Mutating a nanobody against a DUF2190 family protein

The target was the DUF2190 family protein from Vibrio algivorus: MSREFPLGSPRSRGNSDVVLPRQFVDALTAGVAVSISDANSGHPIVKLFDGSAFAGFSVSDIDQVTKTTGVIKTGEAVCLRVKEDAILVVGEGFAVDDTTGELVPAGTDGSTTINGEVADIGVNGLDGFGEVIHGCALVNLYGGAITLTTSTQDPQLASIKPSTAKK

The starting nanobody, numbered sequentially like the target, was: EVQLVESGGGLVQPGGSLRLSCTASGMTYYAIITGWYRQAPGNQRELAATITSSGRTEYADSVKGRFTISRDKNTVYLQMNSLKPEDTAVYYCHLLVFRGPNFSPHYWGQGTQVTVSS

Structure prediction before any mutation:
């Protein structure tokens, strides 16, 4: 059945798909959020998401020898890892855990809200090394994390803006 | 239907403490910003404190060092210490929810009265 998807691969290919090759540092697995670690190399270097500088999600073409991975920024029905015991709802917003980079409901404590929505749940992710990751989700990615601001006088003026523009 | 239930308001003497609580019911998602706003008679509603899902806080200058905001899922708390008569106001719980790029509703409580008088 078509309930198995490569981690970080969109189910529906379109012109809005943005996947960029990146070098990474430290330990990283496929299907999680990543942060910009160093932009000075002419191409950004990424690392496991640490709560800031959201760059996208790692994909199953990750190479542990060369320390390279695709990083998907936009796409439809992208398969990603869900944090243990997190419950996502189709059609609702989502976030990434600031320490594991895994999907959690939008507004979960210690998380960063992503410009997107849940498209499906309970799917199997393929990590590119033959492992099947159960309980993944498909999400629609429109680009960037949501930047939160507040007004000291009127909270209706609080703004929600993506932190990274879609290419 | 989302409903906010506020508690912990009341009458207290200057220098006293109160702990406000606000719990959201009727939703299966969490707010990305939660906060407390207050309105004294004849004044505009003003920020007292906010906290985001990532843990960032903001306080009005008039309450810094005396008030502490915290949250646990859909419950937000405001610990108010060293209360002064000028803290007398109706305190409103506020939630901003992100349900997707085109739907980010705001929810407000009915307000709870805090009165600080000797």
């Amino acid at each position: 059945m078509s309930r198995e998807f490569p981690l970080g691969s969109p189910r529906s290919r379109g012109n809005s798909d943005v996947v960029l090759p990146r070098q990474f540092v430290d330990a990283l697995t496929a299907g999680v959020a990543v942060s910009i670690s160093d932009a000075n190399s002419g191409h950004p270097i990424v690392k496991l998401f640490d709560g800031s500088a959201f760059a996208g999600f790692s994909v199953s073409d990750i190479d542990q020898v060369t320390k390279t991975t695709g990083v998907i920024k936009t796409g439809e029905a992208v398969c990603l890892r869900v944090k243990e015991d997190a419950i996502l709802v189709v059609g609702e917003g989502f976030a990434v855990d600031d320490t594991t980079g895994e999907l959690v409901p939008a507004g979960t404590d210690g998380s960063t809200t992503i410009n997107g929505e849940v498209a499906d749940i309970g799917v199997n992710g393929l990590d590119g090394f033959g492992e099947v990751i159960h309980g993944c989700a498909l999400v629609n990615l429109y680009g960037g994390a949501i930047t939160l601001t507040t007004s000291t006088q009127d909270p209706q003026l609080a703004s929600i803006k993506p932190s990274t523009a879609k290419k | 239907e989302v409903q906010l239930v506020e508690s912990g308001g009341g009458l207290v003497q200057p220098g006293g403490s109160l702990r406000l609580s606000c719990t959201a019911s009727g939703m299966t998602y969490y707010a990305i910003i939660t906060g407390w706003y207050r309105q004294a008679p004849g004044n505009q509603r003003e920020l007292a404190a906010t906290i985001t899902s990532s843990g960032r806080t903001e306080y009005a200058d008039s309450v810094k060092g005396r008030f502490t905001i915290s949250r646990d899922k859909n419950t937000v708390y405001l610990q108010m210490n060293s209360l002064k008569p000028e803290d007398t106001a109706v305190y409103y719980c506020h939630l901003l929810v992100f349900r997707g790029p085109n739907f980010s509703p705001h929810y407000w409580g009915q307000g709870t009265q805090v009165t600080v008088s000797s």

All structures and binding effects described here are model predictions, and none was measured in an experiment.

The first mutant changed the binder's isoleucine 32 to glutamine, in CDR1, and the predicted outcome was a loss of affinity. Ile32 had rested against the target's Ala106, Leu148 and Ile160, all nonpolar. With glutamine, the binder could not be placed reliably. A polar amide was probably a poor match for a surface offering few hydrogen-bond partners.

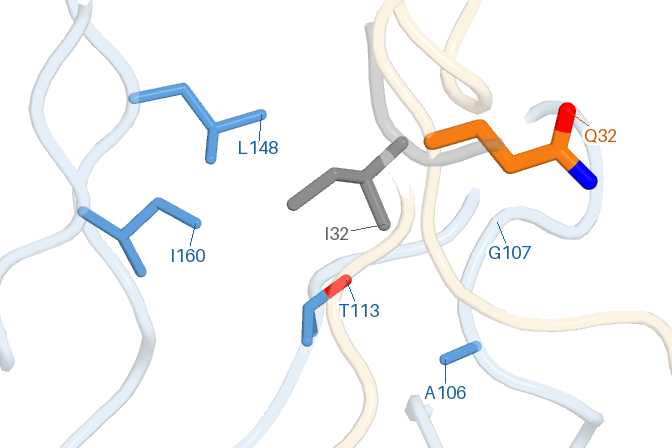
Isoleucine 32 to glutamine, overlaid on the earlier pose near target Ala106, Leu148 and Ile160, with the old side chain gray, the new one orange and target residues blue. Only one of the repeated predictions is pictured each time, with dashes for its possible hydrogen bonds; only those that persist from model to model count as bonds in the text.

The tyrosine 30 to asparagine mutant, also in CDR1, looked like a far better binder than the starting design in the prediction. Tyr30 had touched the target's Pro105, Gly107 and Thr108 and made a backbone hydrogen bond with Ala106, whereas Asn30 kept only the Gly107 contact. However, CDR2 gained hydrogen bonds, from Ser53 and Ser54 to the backbone of target Ser111 and from Arg56 to that of target Gly51. Removing the bulky ring may have let CDR2 settle closer. This became the best design so far.

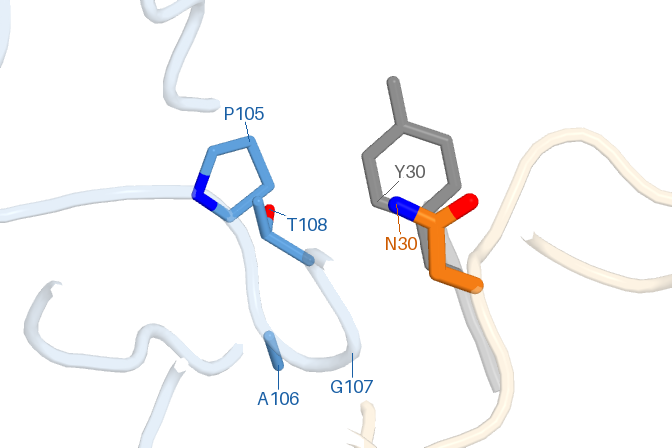
Tyrosine 30 to asparagine, with target Pro105, Ala106, Gly107 and Thr108.

The predicted effect of combining isoleucine 33 to valine, serine 53 to alanine and proline 101 to asparagine, one in each CDR, was strongly detrimental. Ile33 had packed against target Leu148, Ser53 had hydrogen-bonded to target Gly110 and Ser111, and Pro101 had lain against target Gly116 and Tyr142. No trustworthy pose emerged. The mutant lacked a methyl group, a hydroxyl and a rigid ring at once, so no single change could be blamed.

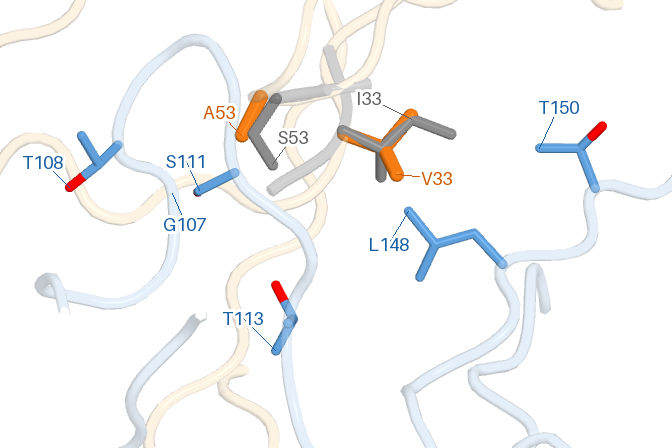
Serine 53 to alanine and isoleucine 33 to valine, overlaid on the earlier pose near target Gly107, Ser111 and Leu148.

For isoleucine 33 to arginine, the prediction was essentially no change in affinity. Arg33 kept the contact with target Leu148 and added a hydrogen bond to the backbone of target Thr149. Arginine's long hydrocarbon stem can stand in for a nonpolar side chain while its charged tip reaches elsewhere, which may explain the tolerance. The mutation was not kept.

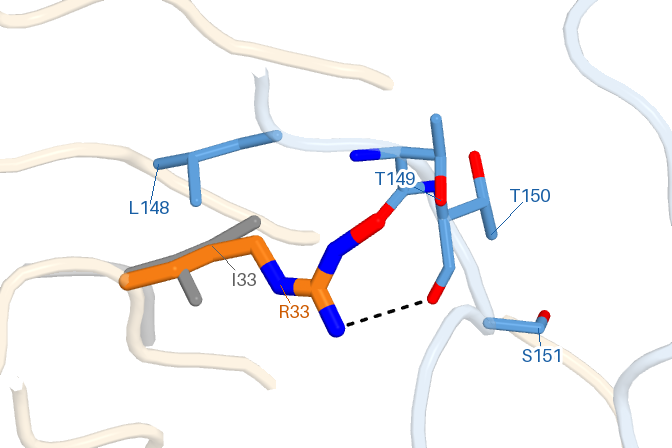
Isoleucine 33 to arginine, with target Leu148, Thr149 and Thr150.

The glycine 100 to aspartate mutant, in CDR3, was predicted to be a far worse binder than the best design so far. Gly100 had only grazed the target's Gly93 and Gly116, yet replacing it left no dependable pose. Glycine fits tight spaces and allows backbone angles that other residues resist, so it can matter while contributing little contact.

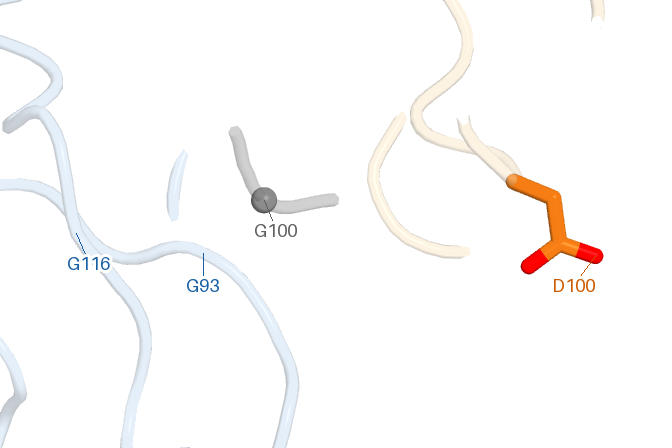
Glycine 100 to aspartate, overlaid on the earlier pose near target Gly93 and Gly116.

The modelled effect of proline 101 to valine on binding was also very unfavorable. The proline ring had sat against target Gly116 and Tyr142, and the valine mutant could not be positioned with confidence. Both residues are small and nonpolar, so the ring's shape or its restraint on the CDR3 backbone was probably what mattered.

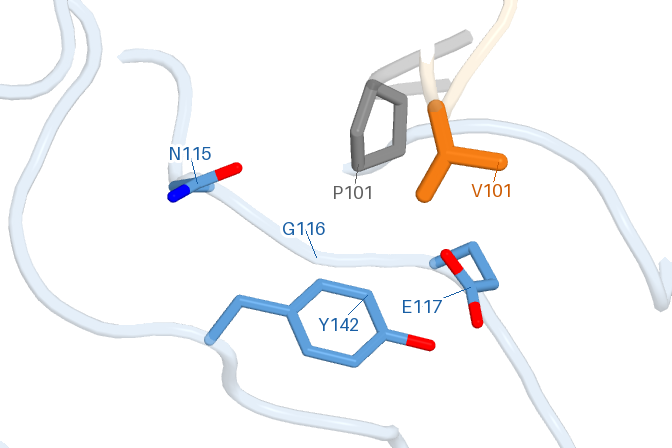
Proline 101 to valine, overlaid on the earlier pose near target Gly116 and Tyr142.

With isoleucine 32 to leucine, serine 53 to aspartate and phenylalanine 98 to tryptophan together, the predicted outcome was a large loss of affinity. The binder's Ile32 and CDR3 residue Phe98 had both packed on target Thr113, with Phe98 also reaching target Gly93 and Ile146. No reliable pose remained. Altered branching and a larger ring may have crowded this patch, or the charge at binder position 53 may have disturbed its hydrogen bonding.

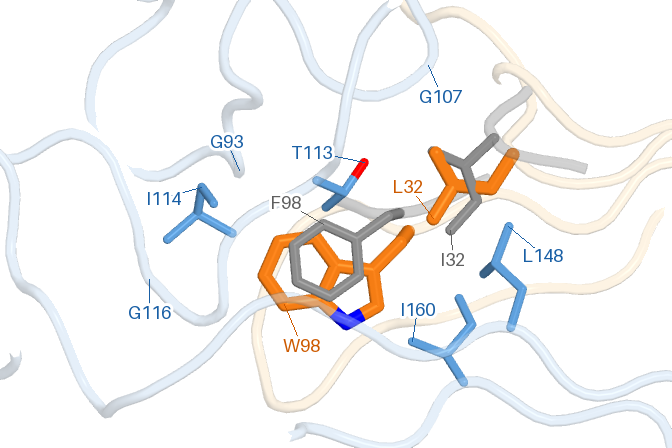
Phenylalanine 98 to tryptophan and isoleucine 32 to leucine, with target Gly93, Thr113 and Leu148.

The arginine 56 to serine mutant, in CDR2, looked like a worse binder than the best design so far in the model. Arg56 had hydrogen-bonded to the backbone of target Gly51, while Ser56 made no lasting contact, presumably being too short. A new backbone hydrogen bond between framework Leu47 and target Thr152 apparently did not compensate.

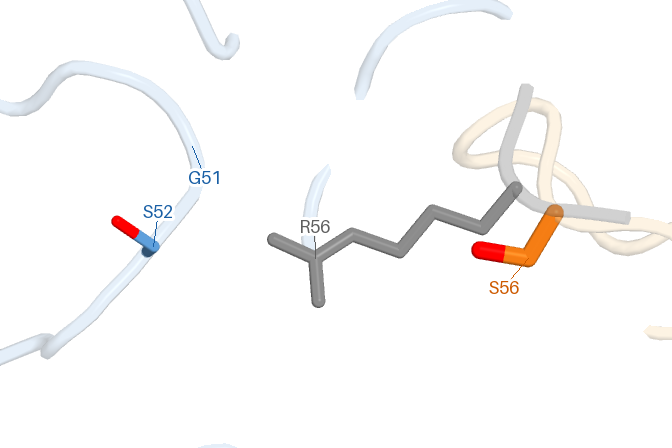
Arginine 56 to serine, with target Gly51 and Ser52.

The predicted effect of serine 53 to histidine, serine 54 to histidine and phenylalanine 98 to tyrosine was strongly detrimental. Yet all three new side chains found hydrogen bonds: His53 with target Ser111 and Thr113, His54 with target Gly51, Asp98 and Thr112, and Tyr98 with the backbone of target Gly116. Meanwhile, the binder's Ile32 lost its packing on target Ala106 and Thr113, and its Ser54 and Arg56 backbone-directed bonds to target Ser111 and Gly51, respectively, disappeared. The larger residues may have displaced better interactions, so added hydrogen bonds were no guarantee of improvement.

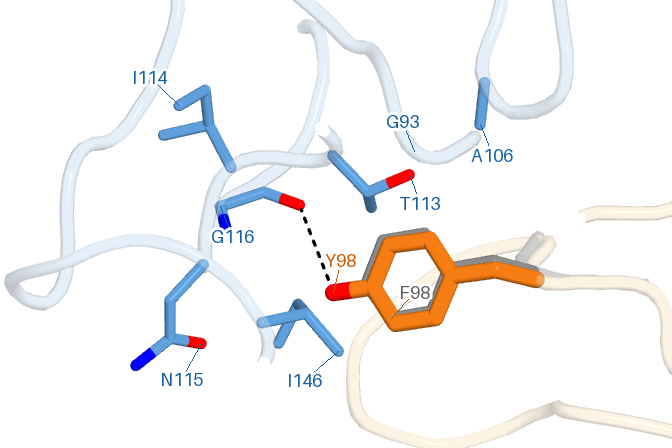
Phenylalanine 98 to tyrosine, with target Gly93, Thr113, Gly116 and Ile146.

For phenylalanine 98 to lysine alone, the computed outcome was a large loss of affinity. The ring had covered target Gly93, Thr113 and Ile146, and lysine gave no credible pose. A flexible, charged chain probably could not replace a flat hydrophobic face on this uncharged patch.

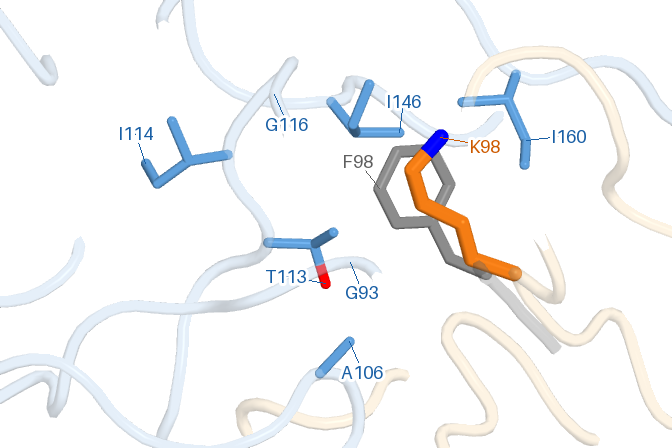
Phenylalanine 98 to lysine, overlaid on the earlier pose near target Gly93, Thr113 and Ile146.

The histidine 106 to arginine mutant, in CDR3, was predicted to bind worse than the best design so far. His106 had brushed target Gln156 and Ala158, and Arg106 just as lightly brushed target Pro155 and Gln156, which explained little. The bond from binder Arg56 to target Gly51 also vanished, perhaps contributing to the decline.

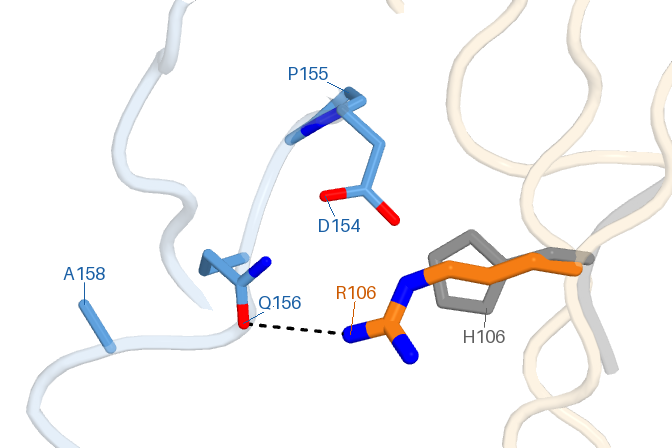
Histidine 106 to arginine, with target Pro155, Gln156 and Ala158.

The modelled effect of alanine 31 to leucine in CDR1, with serine 53 to glutamate and glutamate 58 to threonine in CDR2, was severely detrimental. Ala31 and Glu58 had made only glancing contact with target Gly107 and Thr150, respectively, while Ser53 had been closely engaged. No convincing pose was found. Every mutant that replaced Ser53 fared badly, but each carried other mutations, so the serine's importance remained an inference.

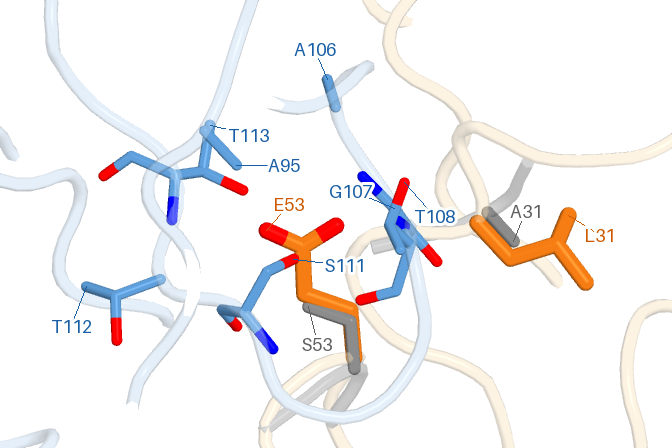
Serine 53 to glutamate and alanine 31 to leucine, overlaid on the earlier pose near target Ala106, Gly107 and Ser111.

For threonine 50 to valine in CDR2, with leucine 96 to tyrosine and arginine 99 to histidine in CDR3, the predicted outcome was a gain of affinity. Thr50 had scarcely reached target Thr150, whereas Val50, with a methyl in place of the hydroxyl, packed on target Leu148. Tyr96 gave up leucine's contact with target Ile160 and only skimmed target Ile146. His99 traded a salt bridge with target Glu92 for a hydrogen bond, keeping the backbone bond to target Gly93. The binder's Ile32 also moved from target Leu148 to Ile146, and its Glu58 picked up Leu148. Better nonpolar packing was a plausible cause, though no mutation was tested alone. All three were carried forward in the new best design so far.

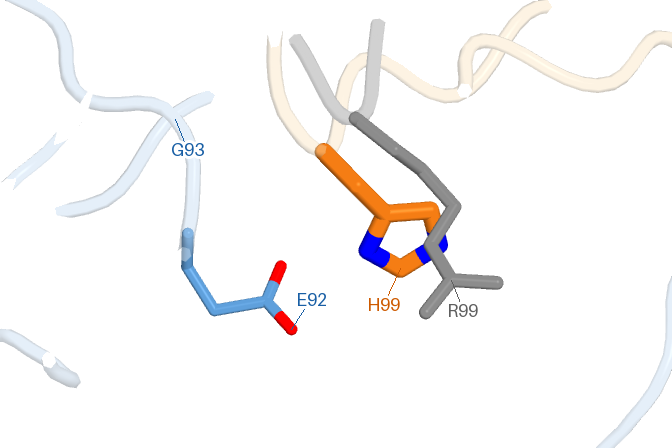
Arginine 99 to histidine, with target Glu92 and Gly93.

The proline 101 to valine mutant of this updated design looked like a far worse binder in the prediction. Val101 still touched target Tyr142 but lost target Gly116, and the pose shifted. The binder's Phe98 and His99 both let go of target Gly93, supporting the idea that proline held the neighboring CDR3 residues in place.

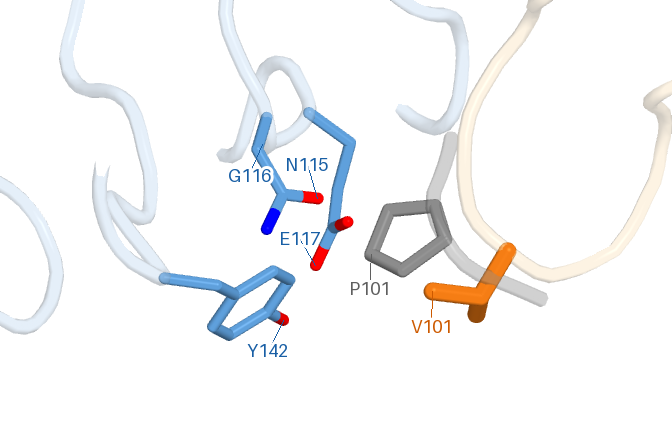
Proline 101 to valine, with target Gly116 and Tyr142.

The predicted effect of glycine 100 to arginine was strongly unfavorable. In place of glycine's light touch on target Gly93 and Gly116, there was no reliable pose. Since opposite charges gave the same result, limited room or backbone geometry was a likelier cause than the sign of the charge.

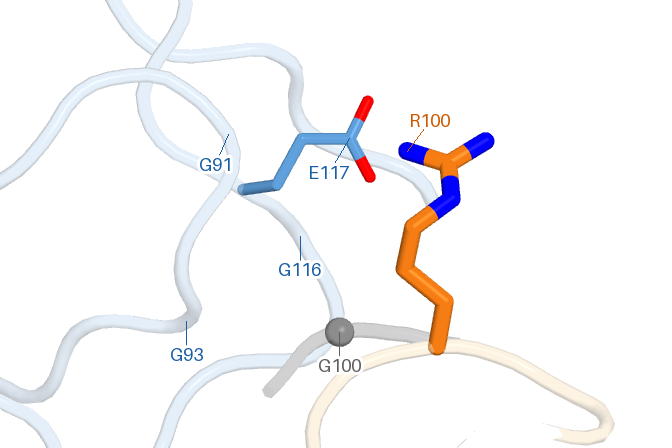
Glycine 100 to arginine, overlaid on the earlier pose near target Gly93 and Gly116.

For serine 54 to threonine, in CDR2, the predicted outcome was a large loss of affinity. Ser54 had made a backbone hydrogen bond with target Ser111, but the pose changed and Thr54 merely grazed target Ser41. Branching next to the backbone may have disfavored the loop shape needed for that bond.

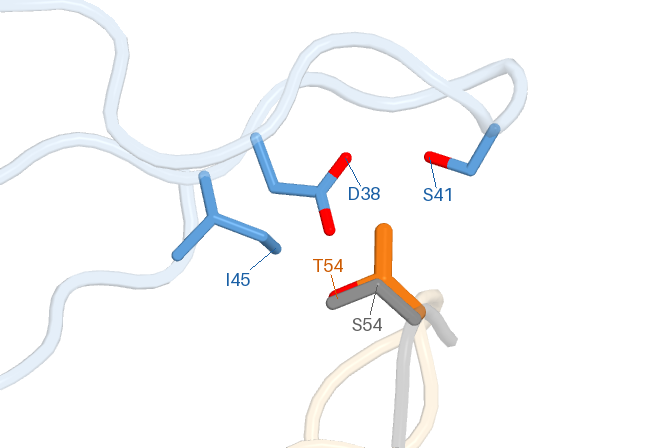
Serine 54 to threonine, with the earlier binder overlaid on the new pose near target Asp38, Ser41 and Ile45.

The best design overall carried tyrosine 30 to asparagine, threonine 50 to valine, leucine 96 to tyrosine and arginine 99 to histidine. It was predicted to bind far better than the starting nanobody, with moderate confidence in its modelled interface.

Its sequence was: EVQLVESGGGLVQPGGSLRLSCTASGMTYNAIITGWYRQAPGNQRELAAVITSSGRTEYADSVKGRFTISRDKNTVYLQMNSLKPEDTAVYYCHLYVFHGPNFSPHYWGQGTQVTVSS

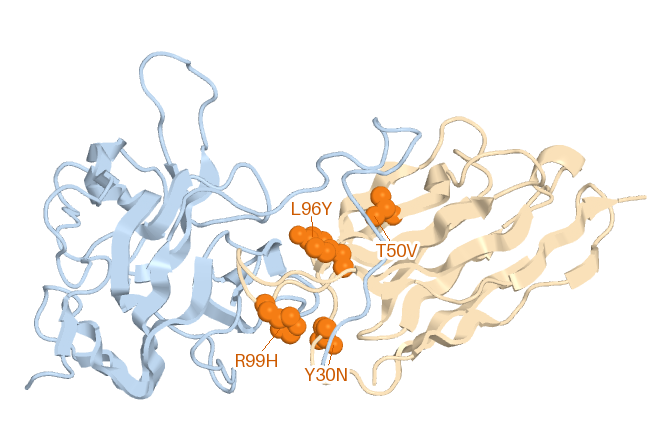
The final complex, with the target pale blue, the binder pale orange and side chains that differ from the start shown as orange spheres.

Taken together, the predictions favored nonpolar cover for the target's Ala106, Thr113, Ile146 and Leu148, supplied by the binder's Ile32, Phe98 and Val50. Polar replacements at binder positions 32 and 98 were disfavored, although position 33 accepted arginine. In CDR3, they favored Gly100 and Pro101 beside target Gly116, with His99 or Arg99 facing target Glu92.

Along the target's Gly107 to Ser111 stretch, the predictions favored small polar binder residues: Asn30, Ser54 and probably Ser53. They also favored the long Arg56 reaching target Gly51, while framework Arg71 paired with target Asp109 but was never varied. The changes to avoid were added bulk at the CDR2 serines, shortening Arg56, arginine at binder position 106, and replacing the glycine or proline that appeared to shape CDR3.